User: The target is an HTH marR-type domain-containing protein from Vagococcus.

Target sequence: MTEDKNLQLKTLLLSFREVHQKTRHILNAAAMEKEITIVQLLIADIIKHSPGIHSQDVAKEMKLAKSTVSGTINRMITAGFITTTEHPTDKRCHQLHVTDCGLKKIRETYDIYLENLASLLDIGPEKIETLLSIHDDLLTKIDEVTI

Starting binder: SDFEGKSEEEIAAILIARIEELIDALKEFRKNNPGASKEEKMAVVMELLDQSDGLSDLFDIYVAGDSSNFLEAEEDFNTAAADFLRN

This is the structural model for those sequences.
């Protein structure tokens, strides 16, 4: 691979990272306005979409240690965002559910986040459609990579 | 560069230590500014979040391996920041 093509590829990948970091910063700011962490928000989203999920599966998806996830979940239970029940056949496993209070906190945080990003739509629907099409092409190419 | 000649493990440890220093900055601000308004506290949190984002960028650039310890340090800082705003 030539040096010019290496630079082009590196520039492309760094551009994805910059967009991701800037949107993550805005999400973190929205979470702080609601006095929660981005990790709490993401844990609640995972549980919302997989009711009854176990804490160790949450930790795996988050790439966090079980102890860190357990501590965070305990804080969320104390705040009333999550409930837990014992697994019917394995008492060491606890099934997790998001409460109505937790769902409200998630919704309010994402409302702030999306309001802060609303100006992204100013680039126009045609450019957004093109960008989504380009992202589909990139994902197809990335899926062809054998590792 | 600051990381010249260092292993990924050494770089990860440096970046984790820098995230942990952000927690100390919150404690120092509270100690020195006990009457700070919520707006002043939010401004401090936003500055430190920007630094945390920069450290996350450096981690992803220089460390290909396991990120779990760094992500734990980030959560520790974010928890301290949320508590700082709440109290």
């Amino acid at each position: 691979m030539t040096e010019d093509k290496n630079l082009q590829l590196k520039t492309l990948l760094l551009s994805f990272r910059e967009v991701h970091q800037k949107t993550r910063h805005i999400l973190n700011a929205a979470a702080m306005e609601k006095e929660i962490t981005i990790v709490q928000l993401l844990i609640a989203d995972i549980i919302k979409h997989s009711p009854g999920i176990h804490s160790q599966d949450v930790a795996k998806e988050m790439k966090l240690a079980k102890s860190t996830v357990s501590g965070t979940i305990n804080r969320m239970i104390t705040a009333g965002f999550i409930t837990t029940t014992e697994h019917p056949t394995d008492k060491r496993c606890h099934q997790l559910h998001v409460t109505d209070c937790g769902l409200k906190k998630i919704r309010e945080t994402y409302d702030i986040y999306l309001e802060n990003l609303a100006s992204l739509l100013d680039i126009g629907p045609e450019k957004i459609e093109t960008l989504l099409s380009i992202h589909d092409d990139l994902l197809t190419k990335i899926d062809e990579v054998t590792i | 560069s600051d990381f010249e000649g260092k292993s990924e493990e050494e770089i990860a440890a440096i970046l984790i230590a820098r995230i942990e220093e952000l927690i100390d900055a919150l404690k120092e601000f509270r100690k020195n500014n006990p009457g700070a308004s919520k707006e002043e506290k939010m401004a401090v949190v936003m500055e430190l979040l920007d630094q945390s984002d920069g450290l996350s960028d450096l981690f992803d650039i220089y460390v290909a391996g396991d990120s779990s310890n760094f992500l734990e340090a980030e959560e520790d800082f974010n928890t301290a920041a949320a508590d700082f705003l709440r109290n």

Reply: Every structure and binding outcome here is predicted rather than measured.

User: What does p.Asp50Gln + p.Ser68Glu + p.Ala81Val do to the starting binder?

Reply: Asp50, in binder helix 2, grazes target His25. In helix 3, Ser68 has no lasting contact and Ala81 rests against target Met32. Predicted affinity falls sharply, and the mutant cannot be placed reliably on the target. Valine may crowd Met32, but the three mutations cannot be judged separately. The starting design remains the baseline.

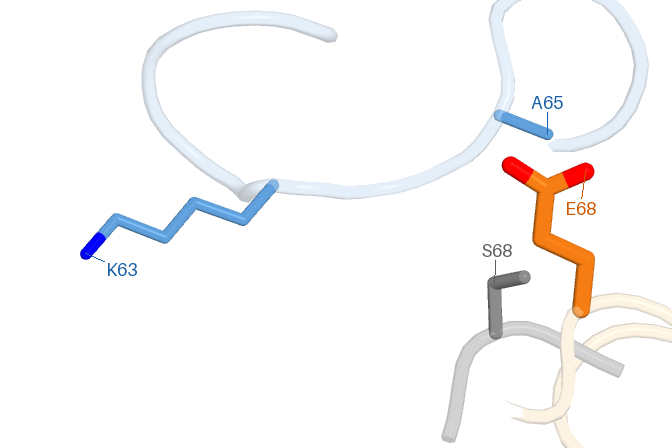
Binder p.Ser68Glu with target Lys63 and Ala65, showing the old side chain in gray, the new in orange and target residues in blue. The close-ups each come from a single predicted structure, whose polar contacts are dashed; the description keeps to bonds found in a majority of the models.

User: What about p.Thr79Gln?

Reply: Thr79, in helix 3, lies against target Arg75. Predicted binding is essentially unchanged. Glutamine keeps that contact and adds a hydrogen bond to target Gln40, perhaps only repaying the cost of holding a longer side chain still. The baseline keeps threonine.

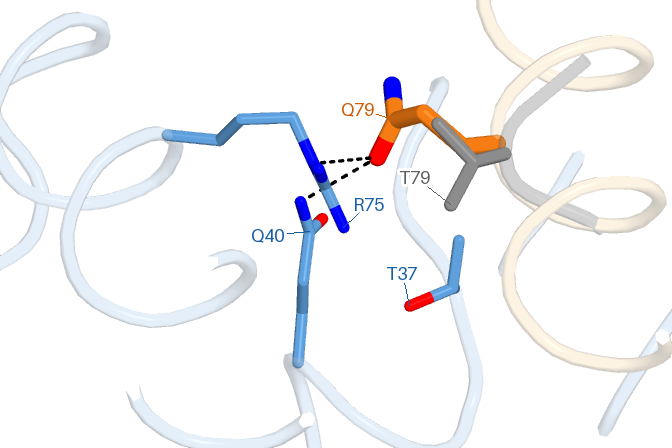
Binder p.Thr79Gln with target Thr37, Gln40 and Arg75.

User: And p.Asp53Asn + p.Asn78Ser + p.Arg86Gln?

Reply: Asp53, in helix 2, hydrogen-bonds to target His25. In helix 3, Asn78 touches target Met32 and Thr37, while Arg86 leans on target Glu35 and bonds to its backbone. Predicted binding is improved, and this mutant becomes the baseline. Asn53 rests on His25 and hydrogen-bonds to target Asn28, Ser78 still touches Thr37, and Gln86 preserves the arginine's contacts. Binder Asp57 also gains a bond to His25. The polar groups may now pair better, though no single mutation can take the credit.

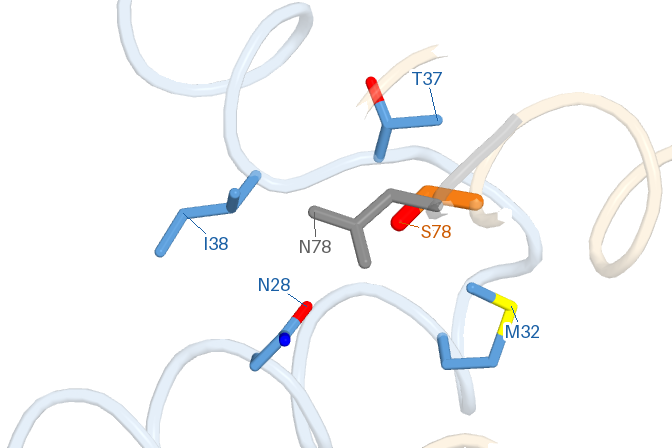
Binder p.Asn78Ser with target Asn28, Met32, Thr37 and Ile38.

User: How does p.Lys38Trp + p.Glu75Ser + p.Ala81Glu fare?

Reply: Lys38, in helix 2, forms a salt bridge with target Glu35. Binder Glu75, in helix 3, hydrogen-bonds to the target's Thr37, touches its Val39 and pairs with its Arg75. Ala81 meets target Met32. The predicted loss is large, with no dependable docking. Removing salt bridges and pushing a charge against methionine could each contribute.

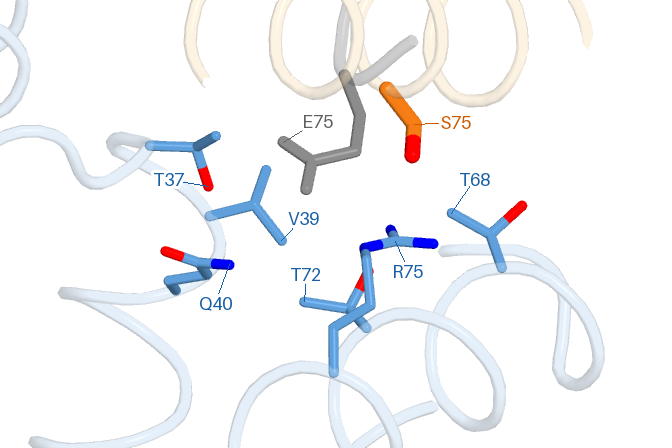
Binder p.Glu75Ser, overlaid on the earlier design's pose, with target Thr37, Val39 and Arg75.

User: What does p.Thr79Gln do on the present baseline?

Reply: Thr79 still sits against target Arg75. This time predicted affinity rises greatly, and Gln79 joins the baseline. Its amide hydrogen-bonds to both Gln40 and Arg75 of the target, and the side chain also touches target Thr37. The earlier mutations, possibly the smaller serine next door, may let it settle into a better position. A neutral mutation can behave differently in a new background.

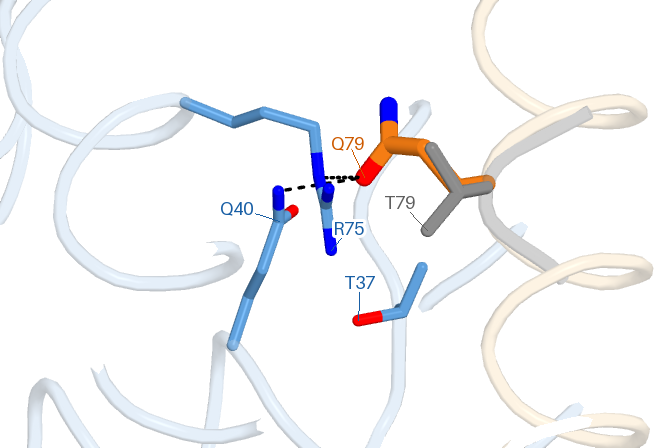
Binder p.Thr79Gln beside target Thr37, Gln40 and Arg75.

User: What happens with p.Asp57Ala?

Reply: Asp57, in helix 2, contacts target Gln21 and hydrogen-bonds to target His25. The mutation is predicted to be very harmful. Alanine only brushes Gln21 and cannot make that bond, and binder Asn53 loses its bond to target Asn28. This suggests that the aspartate steadies a wider polar network.

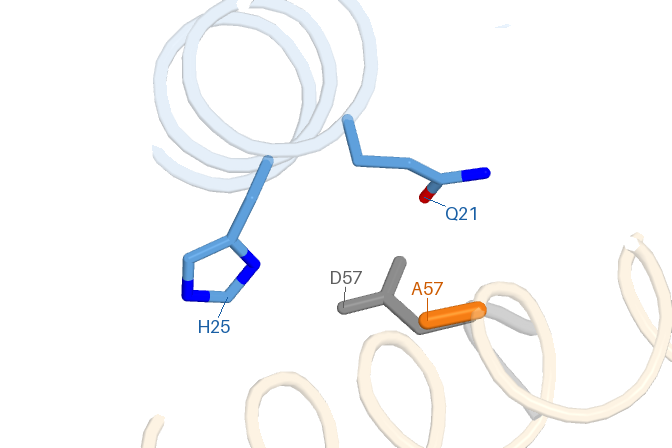
Binder p.Asp57Ala with target Gln21 and His25.

User: What about p.Leu49Ile + p.Glu72Ala + p.Glu75Val?

Reply: Leu49, in helix 2, nestles against target Asn28, Ala29 and Met32. In helix 3, Glu72 skims target Thr68, and Glu75 engages target Thr37, Val39 and Arg75. Predicted binding is greatly reduced. Ile49 loses Ala29, while Ala72 stays marginal. Val75 touches target Val39, Leu64 and Thr68 but gives up the hydrogen bond and salt bridge. That is plausibly a poor trade, although the isoleucine may share the blame.

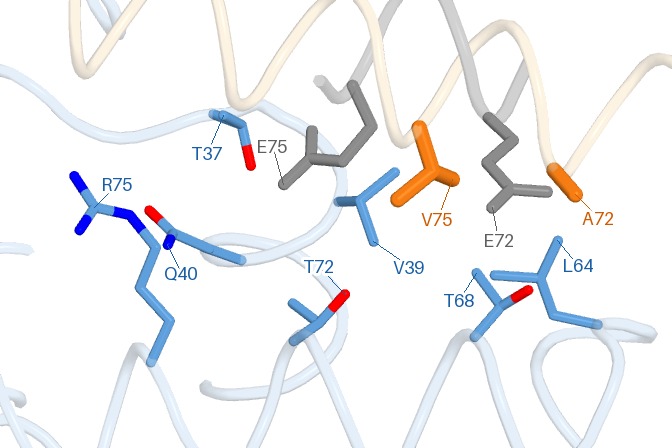
Binder p.Glu72Ala + p.Glu75Val with target Thr37, Val39, Leu64, Thr68 and Arg75.

User: And p.Gln86Glu?

Reply: Gln86, near the end of helix 3, rests on target Glu35 and hydrogen-bonds to its backbone. Predicted affinity falls steeply. Glutamate has almost the same shape, but it lacks the amide's hydrogen-bond donor and brings a negative charge close to Glu35. Repulsion is the likely cause.

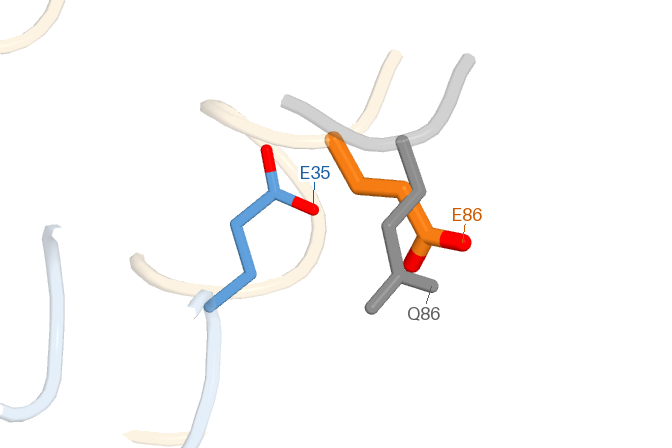
Binder p.Gln86Glu with target Glu35.

User: What comes of p.Glu74Arg + p.Glu75Tyr?

Reply: Both helix 3 glutamates form salt bridges, Glu74 with target Arg24 and Glu75 with target Arg75. The result is a heavy predicted loss, and no trustworthy bound arrangement emerges. Both target arginines lose their acidic partners, and the added positive charge and bulky ring probably worsen the fit.

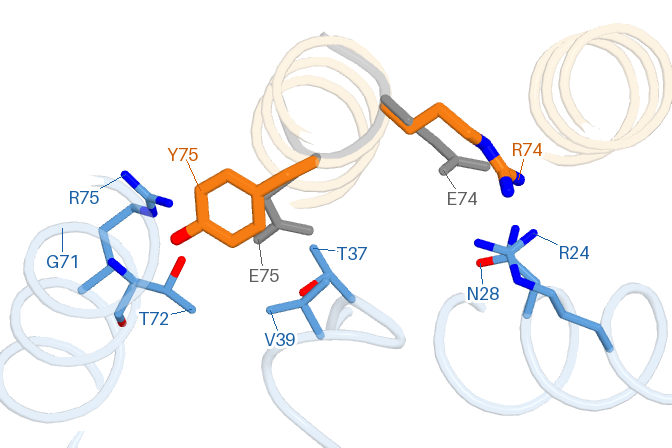
Binder p.Glu74Arg + p.Glu75Tyr, overlaid on the earlier design's pose, with target Arg24, Thr37, Val39 and Arg75.

User: How about p.Asp60Glu?

Reply: Asp60, in helix 2, makes only glancing contact with target Arg17 and Gln21. Predicted binding is much reduced. The longer glutamate forms a salt bridge with Arg17, while binder Leu49 slips off target Ala29. These contacts do not readily explain so large a drop, and they show that a new salt bridge guarantees nothing.

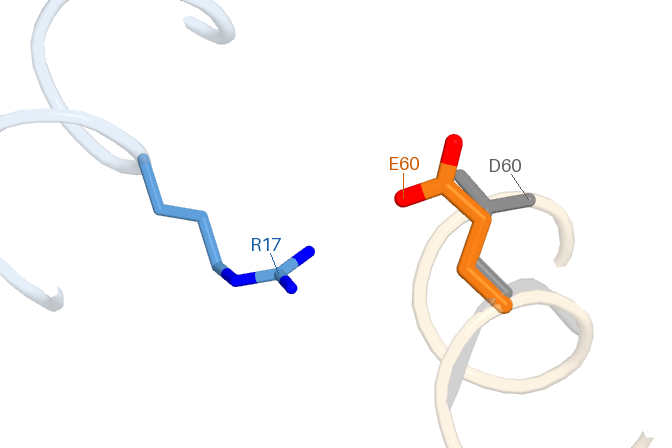
Binder p.Asp60Glu with target Arg17, the old binder overlaid on the new pose.

User: What does p.Asp57Leu + p.Glu74Asn do?

Reply: Asp57 touches target Gln21 and bonds to target His25, and Glu74 pairs with target Arg24. The combination is predicted to be strongly harmful. Leu57 lies against target Arg17 and Gln21, Asn74 finds no stable partner, and binder Met46 shifts from target Met32 and Glu33 toward His25 and Asn28. Losing the polar links seems to let helix 2 move along the target.

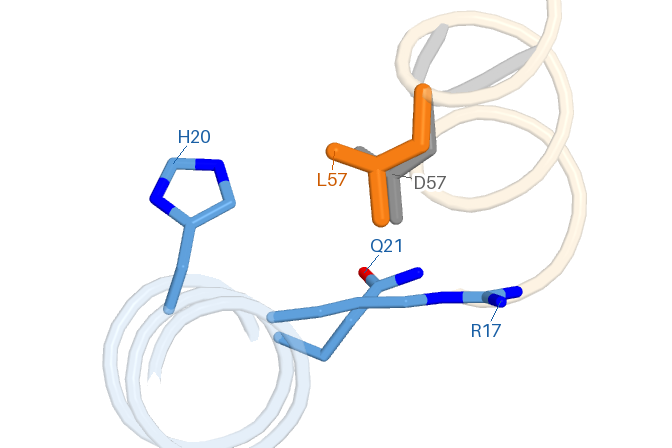
Binder p.Asp57Leu with target Arg17, His20 and Gln21, the old binder overlaid on the new pose.

User: And p.Ile61Glu + p.Ala82Val?

Reply: Ile61, in helix 2, hardly reaches target Arg17, and Ala82, in helix 3, touches target Glu35. This is a predicted gain, and both mutations enter the baseline. Glu61 remains peripheral, but Val82 spans target Met32, Glu35 and Ile36. Binder Asp60 gains hydrogen bonds with target Arg17 and Gln21, and binder Gln86 now bonds to the side chain of Glu35 instead of its backbone. Fuller packing by valine is a plausible reason, though neither mutation is tested alone.

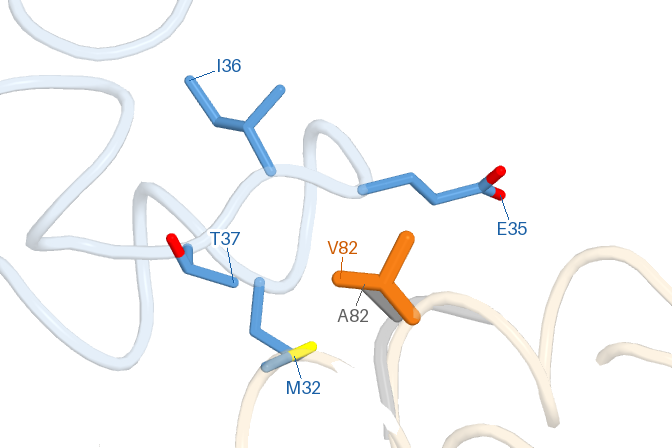
Binder p.Ala82Val with target Met32, Glu35, Ile36 and Thr37.

User: What about p.Glu75Arg + p.Ser78Ala + p.Gln79Phe?

Reply: Along helix 3, Glu75 bonds to target Thr37 and Arg75, Ser78 touches Thr37, and Gln79 bonds to target Gln40 and Arg75. Predicted affinity falls a long way, leaving no convincing complex. The new arginine would face the target's own Arg75, and phenylalanine cannot replace the amide's bonds, so this polar patch is probably left mismatched.

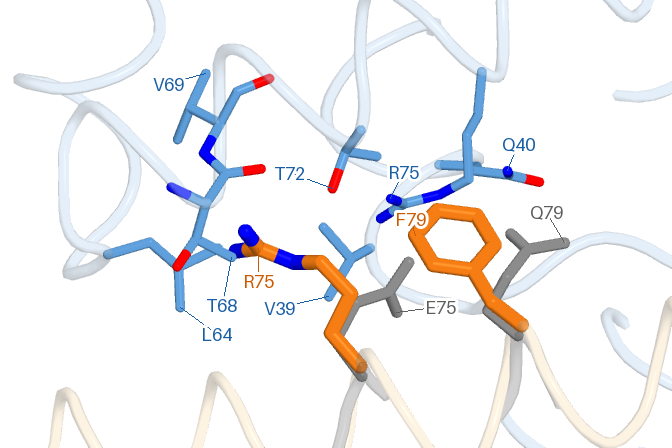
Binder p.Glu75Arg + p.Gln79Phe, overlaid on the earlier design's pose, with target Val39, Gln40, Thr72 and Arg75.

User: How does p.Asn53Asp + p.Asp57Glu + p.Gln86Arg compare?

Reply: The three old residues hydrogen-bond to target Asn28, His25 and Glu35, respectively. Predicted binding is severely reduced. Asp53 turns to a salt bridge with target Arg24, Arg86 forms one with Glu35, and Glu57 touches target Arg17 and Gln21 without bonding to His25. Binder Met46 shifts as it does in the Leu57 mutant, so the new charge pairs may not compensate for a displaced helix 2.

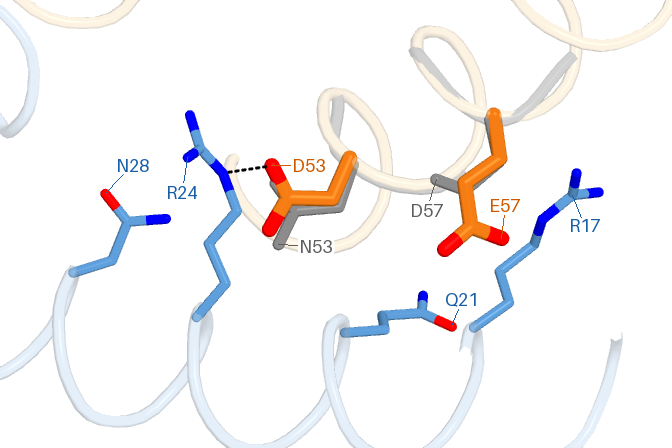
Binder p.Asn53Asp + p.Asp57Glu with target Arg17, Gln21, Arg24 and Asn28, the old binder overlaid on the new pose.

User: What happens with p.Leu49Val?

Reply: Leu49 covers target Asn28, Ala29 and Met32. The mutation is predicted to be harmful. Valine keeps only the Met32 contact. It is still hydrophobic, but apparently too short to fill the space against the target helix.

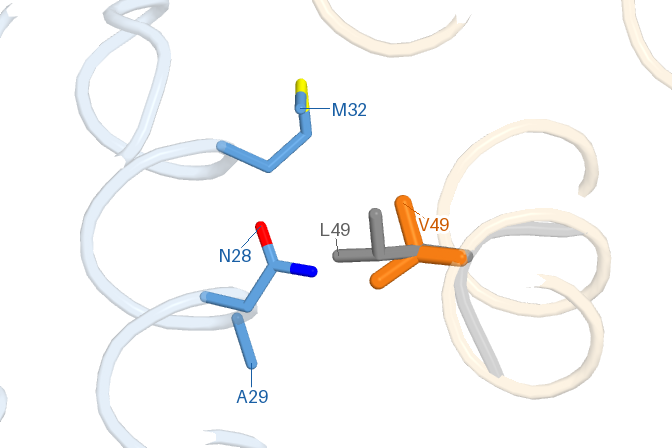
Binder p.Leu49Val with target Asn28, Ala29 and Met32.

User: And p.Met46Leu + p.Leu49Ser + p.Gln86Glu?

Reply: Met46, in helix 2, lies across target Ala29, Met32 and Glu33, Leu49 covers the adjoining patch, and Gln86 bonds to target Glu35. A large predicted loss follows. Leu46 retains only Ala29, Ser49 scarcely meets the target, and Glu86 again brings its charge near Glu35. Binder Ala81 and Leu85 also part from Met32. Thinner packing and repulsion probably act together.

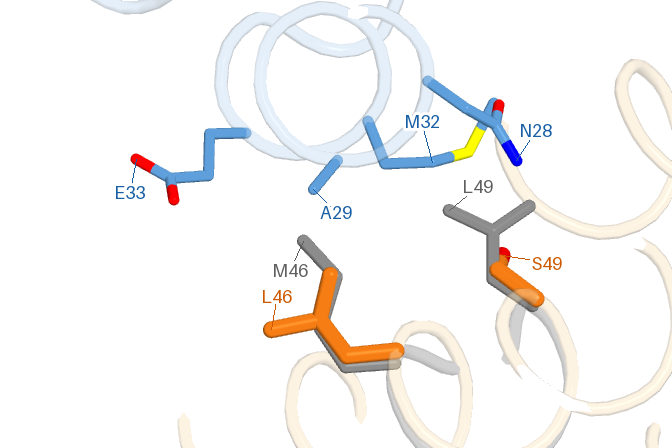
Binder p.Met46Leu + p.Leu49Ser with target Asn28, Ala29, Met32 and Glu33.

User: What does p.Asn53Asp + p.Gln79Thr do?

Reply: Asn53 touches target His25 and bonds to target Asn28, while Gln79 bonds to target Gln40 and Arg75. Restoring both starting residues is predicted to be about harmless, and the baseline stays. Asp53 keeps the asparagine's contacts, whereas Thr79 touches Arg75 without the hydrogen bonds. Given glutamine's earlier benefit, the contacts do not explain this tolerance; its value may depend on other binder residues.

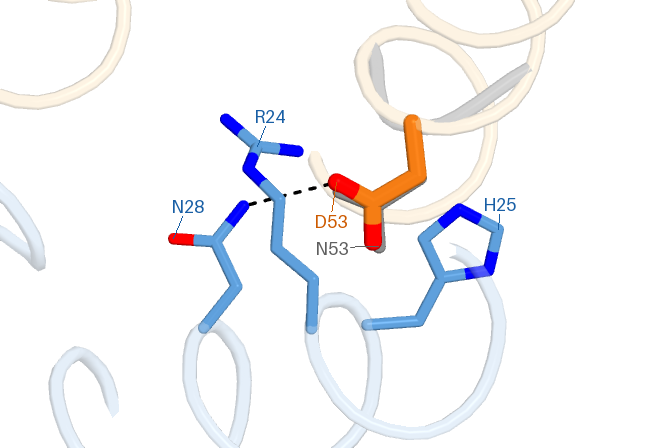
Binder p.Asn53Asp with target Arg24, His25 and Asn28.

User: How about p.Ala81Met?

Reply: Ala81 sits against target Met32. Predicted affinity falls. The new methionine still touches Met32, but binder Met46 and Leu49 both lose contact with it. The extra bulk likely disturbs packing that the two binder helices share.

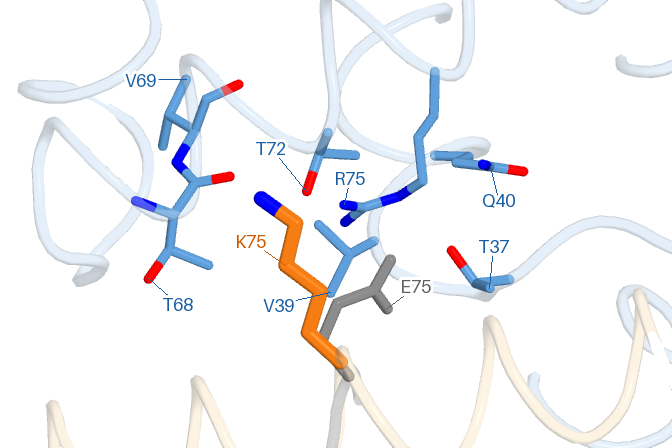
Binder p.Ala81Met with target Met32.

User: Which design is best overall?

Reply: One mutant belongs in the order just before p.Ala81Met, on the same baseline: p.Asp57Asn + p.Glu75Lys. Asp57 bonds to target His25, and Glu75 to target Thr37 and Arg75. Predicted binding is greatly reduced, with no reliable placement. Lysine probably repels Arg75, while the effect of Asn57 cannot be separated.

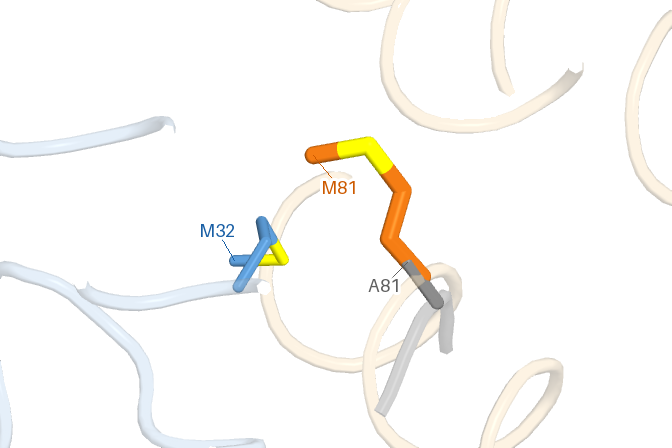
Binder p.Ala81Met beside target Met32.

The best design carries p.Asp53Asn + p.Ile61Glu + p.Asn78Ser + p.Thr79Gln + p.Ala82Val + p.Arg86Gln. Its predicted binding is greatly improved over the start, and its interface is modelled with confidence.

Final binder: SDFEGKSEEEIAAILIARIEELIDALKEFRKNNPGASKEEKMAVVMELLDQSNGLSDLFDEYVAGDSSNFLEAEEDFSQAAVDFLQN

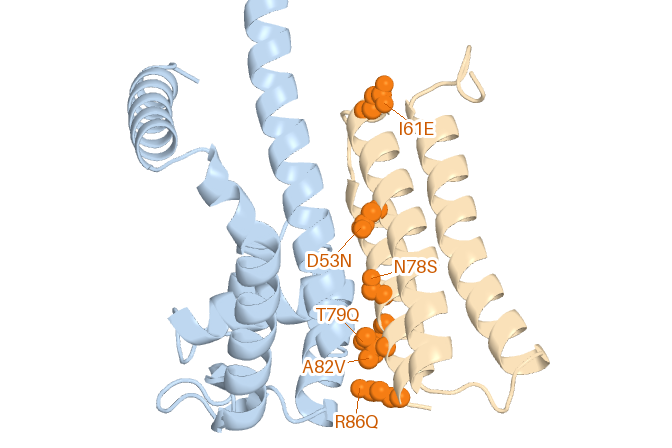
The final complex, with the target in pale blue, the binder in pale orange and side chains that differ from the start as orange spheres.

User: What does this target want from a binder?

Reply: The predictions favor a fitted hydrophobic cluster around target Met32, made of binder Val45, Met46, Leu49, Ala81, Val82 and Leu85. Size matters there: position 49 does best with leucine's reach, and position 81 with a small alanine.

Around that cluster they favor specific polar partners: binder Asp57 for target His25, binder Glu75 for target Thr37 and Arg75, and binder Lys38 and Gln86 for target Glu35. Every mutant replacing Glu75 fares much worse, though each carries other mutations too. Binder position 53 can bond to target Asn28 as either asparagine or aspartate, and Gln79 helps in some backgrounds only.

The predictions argue against an acid at binder position 86, a positive charge at 75, bulk at 81, a shorter residue at 49, alanine at 57 and glutamate at 60.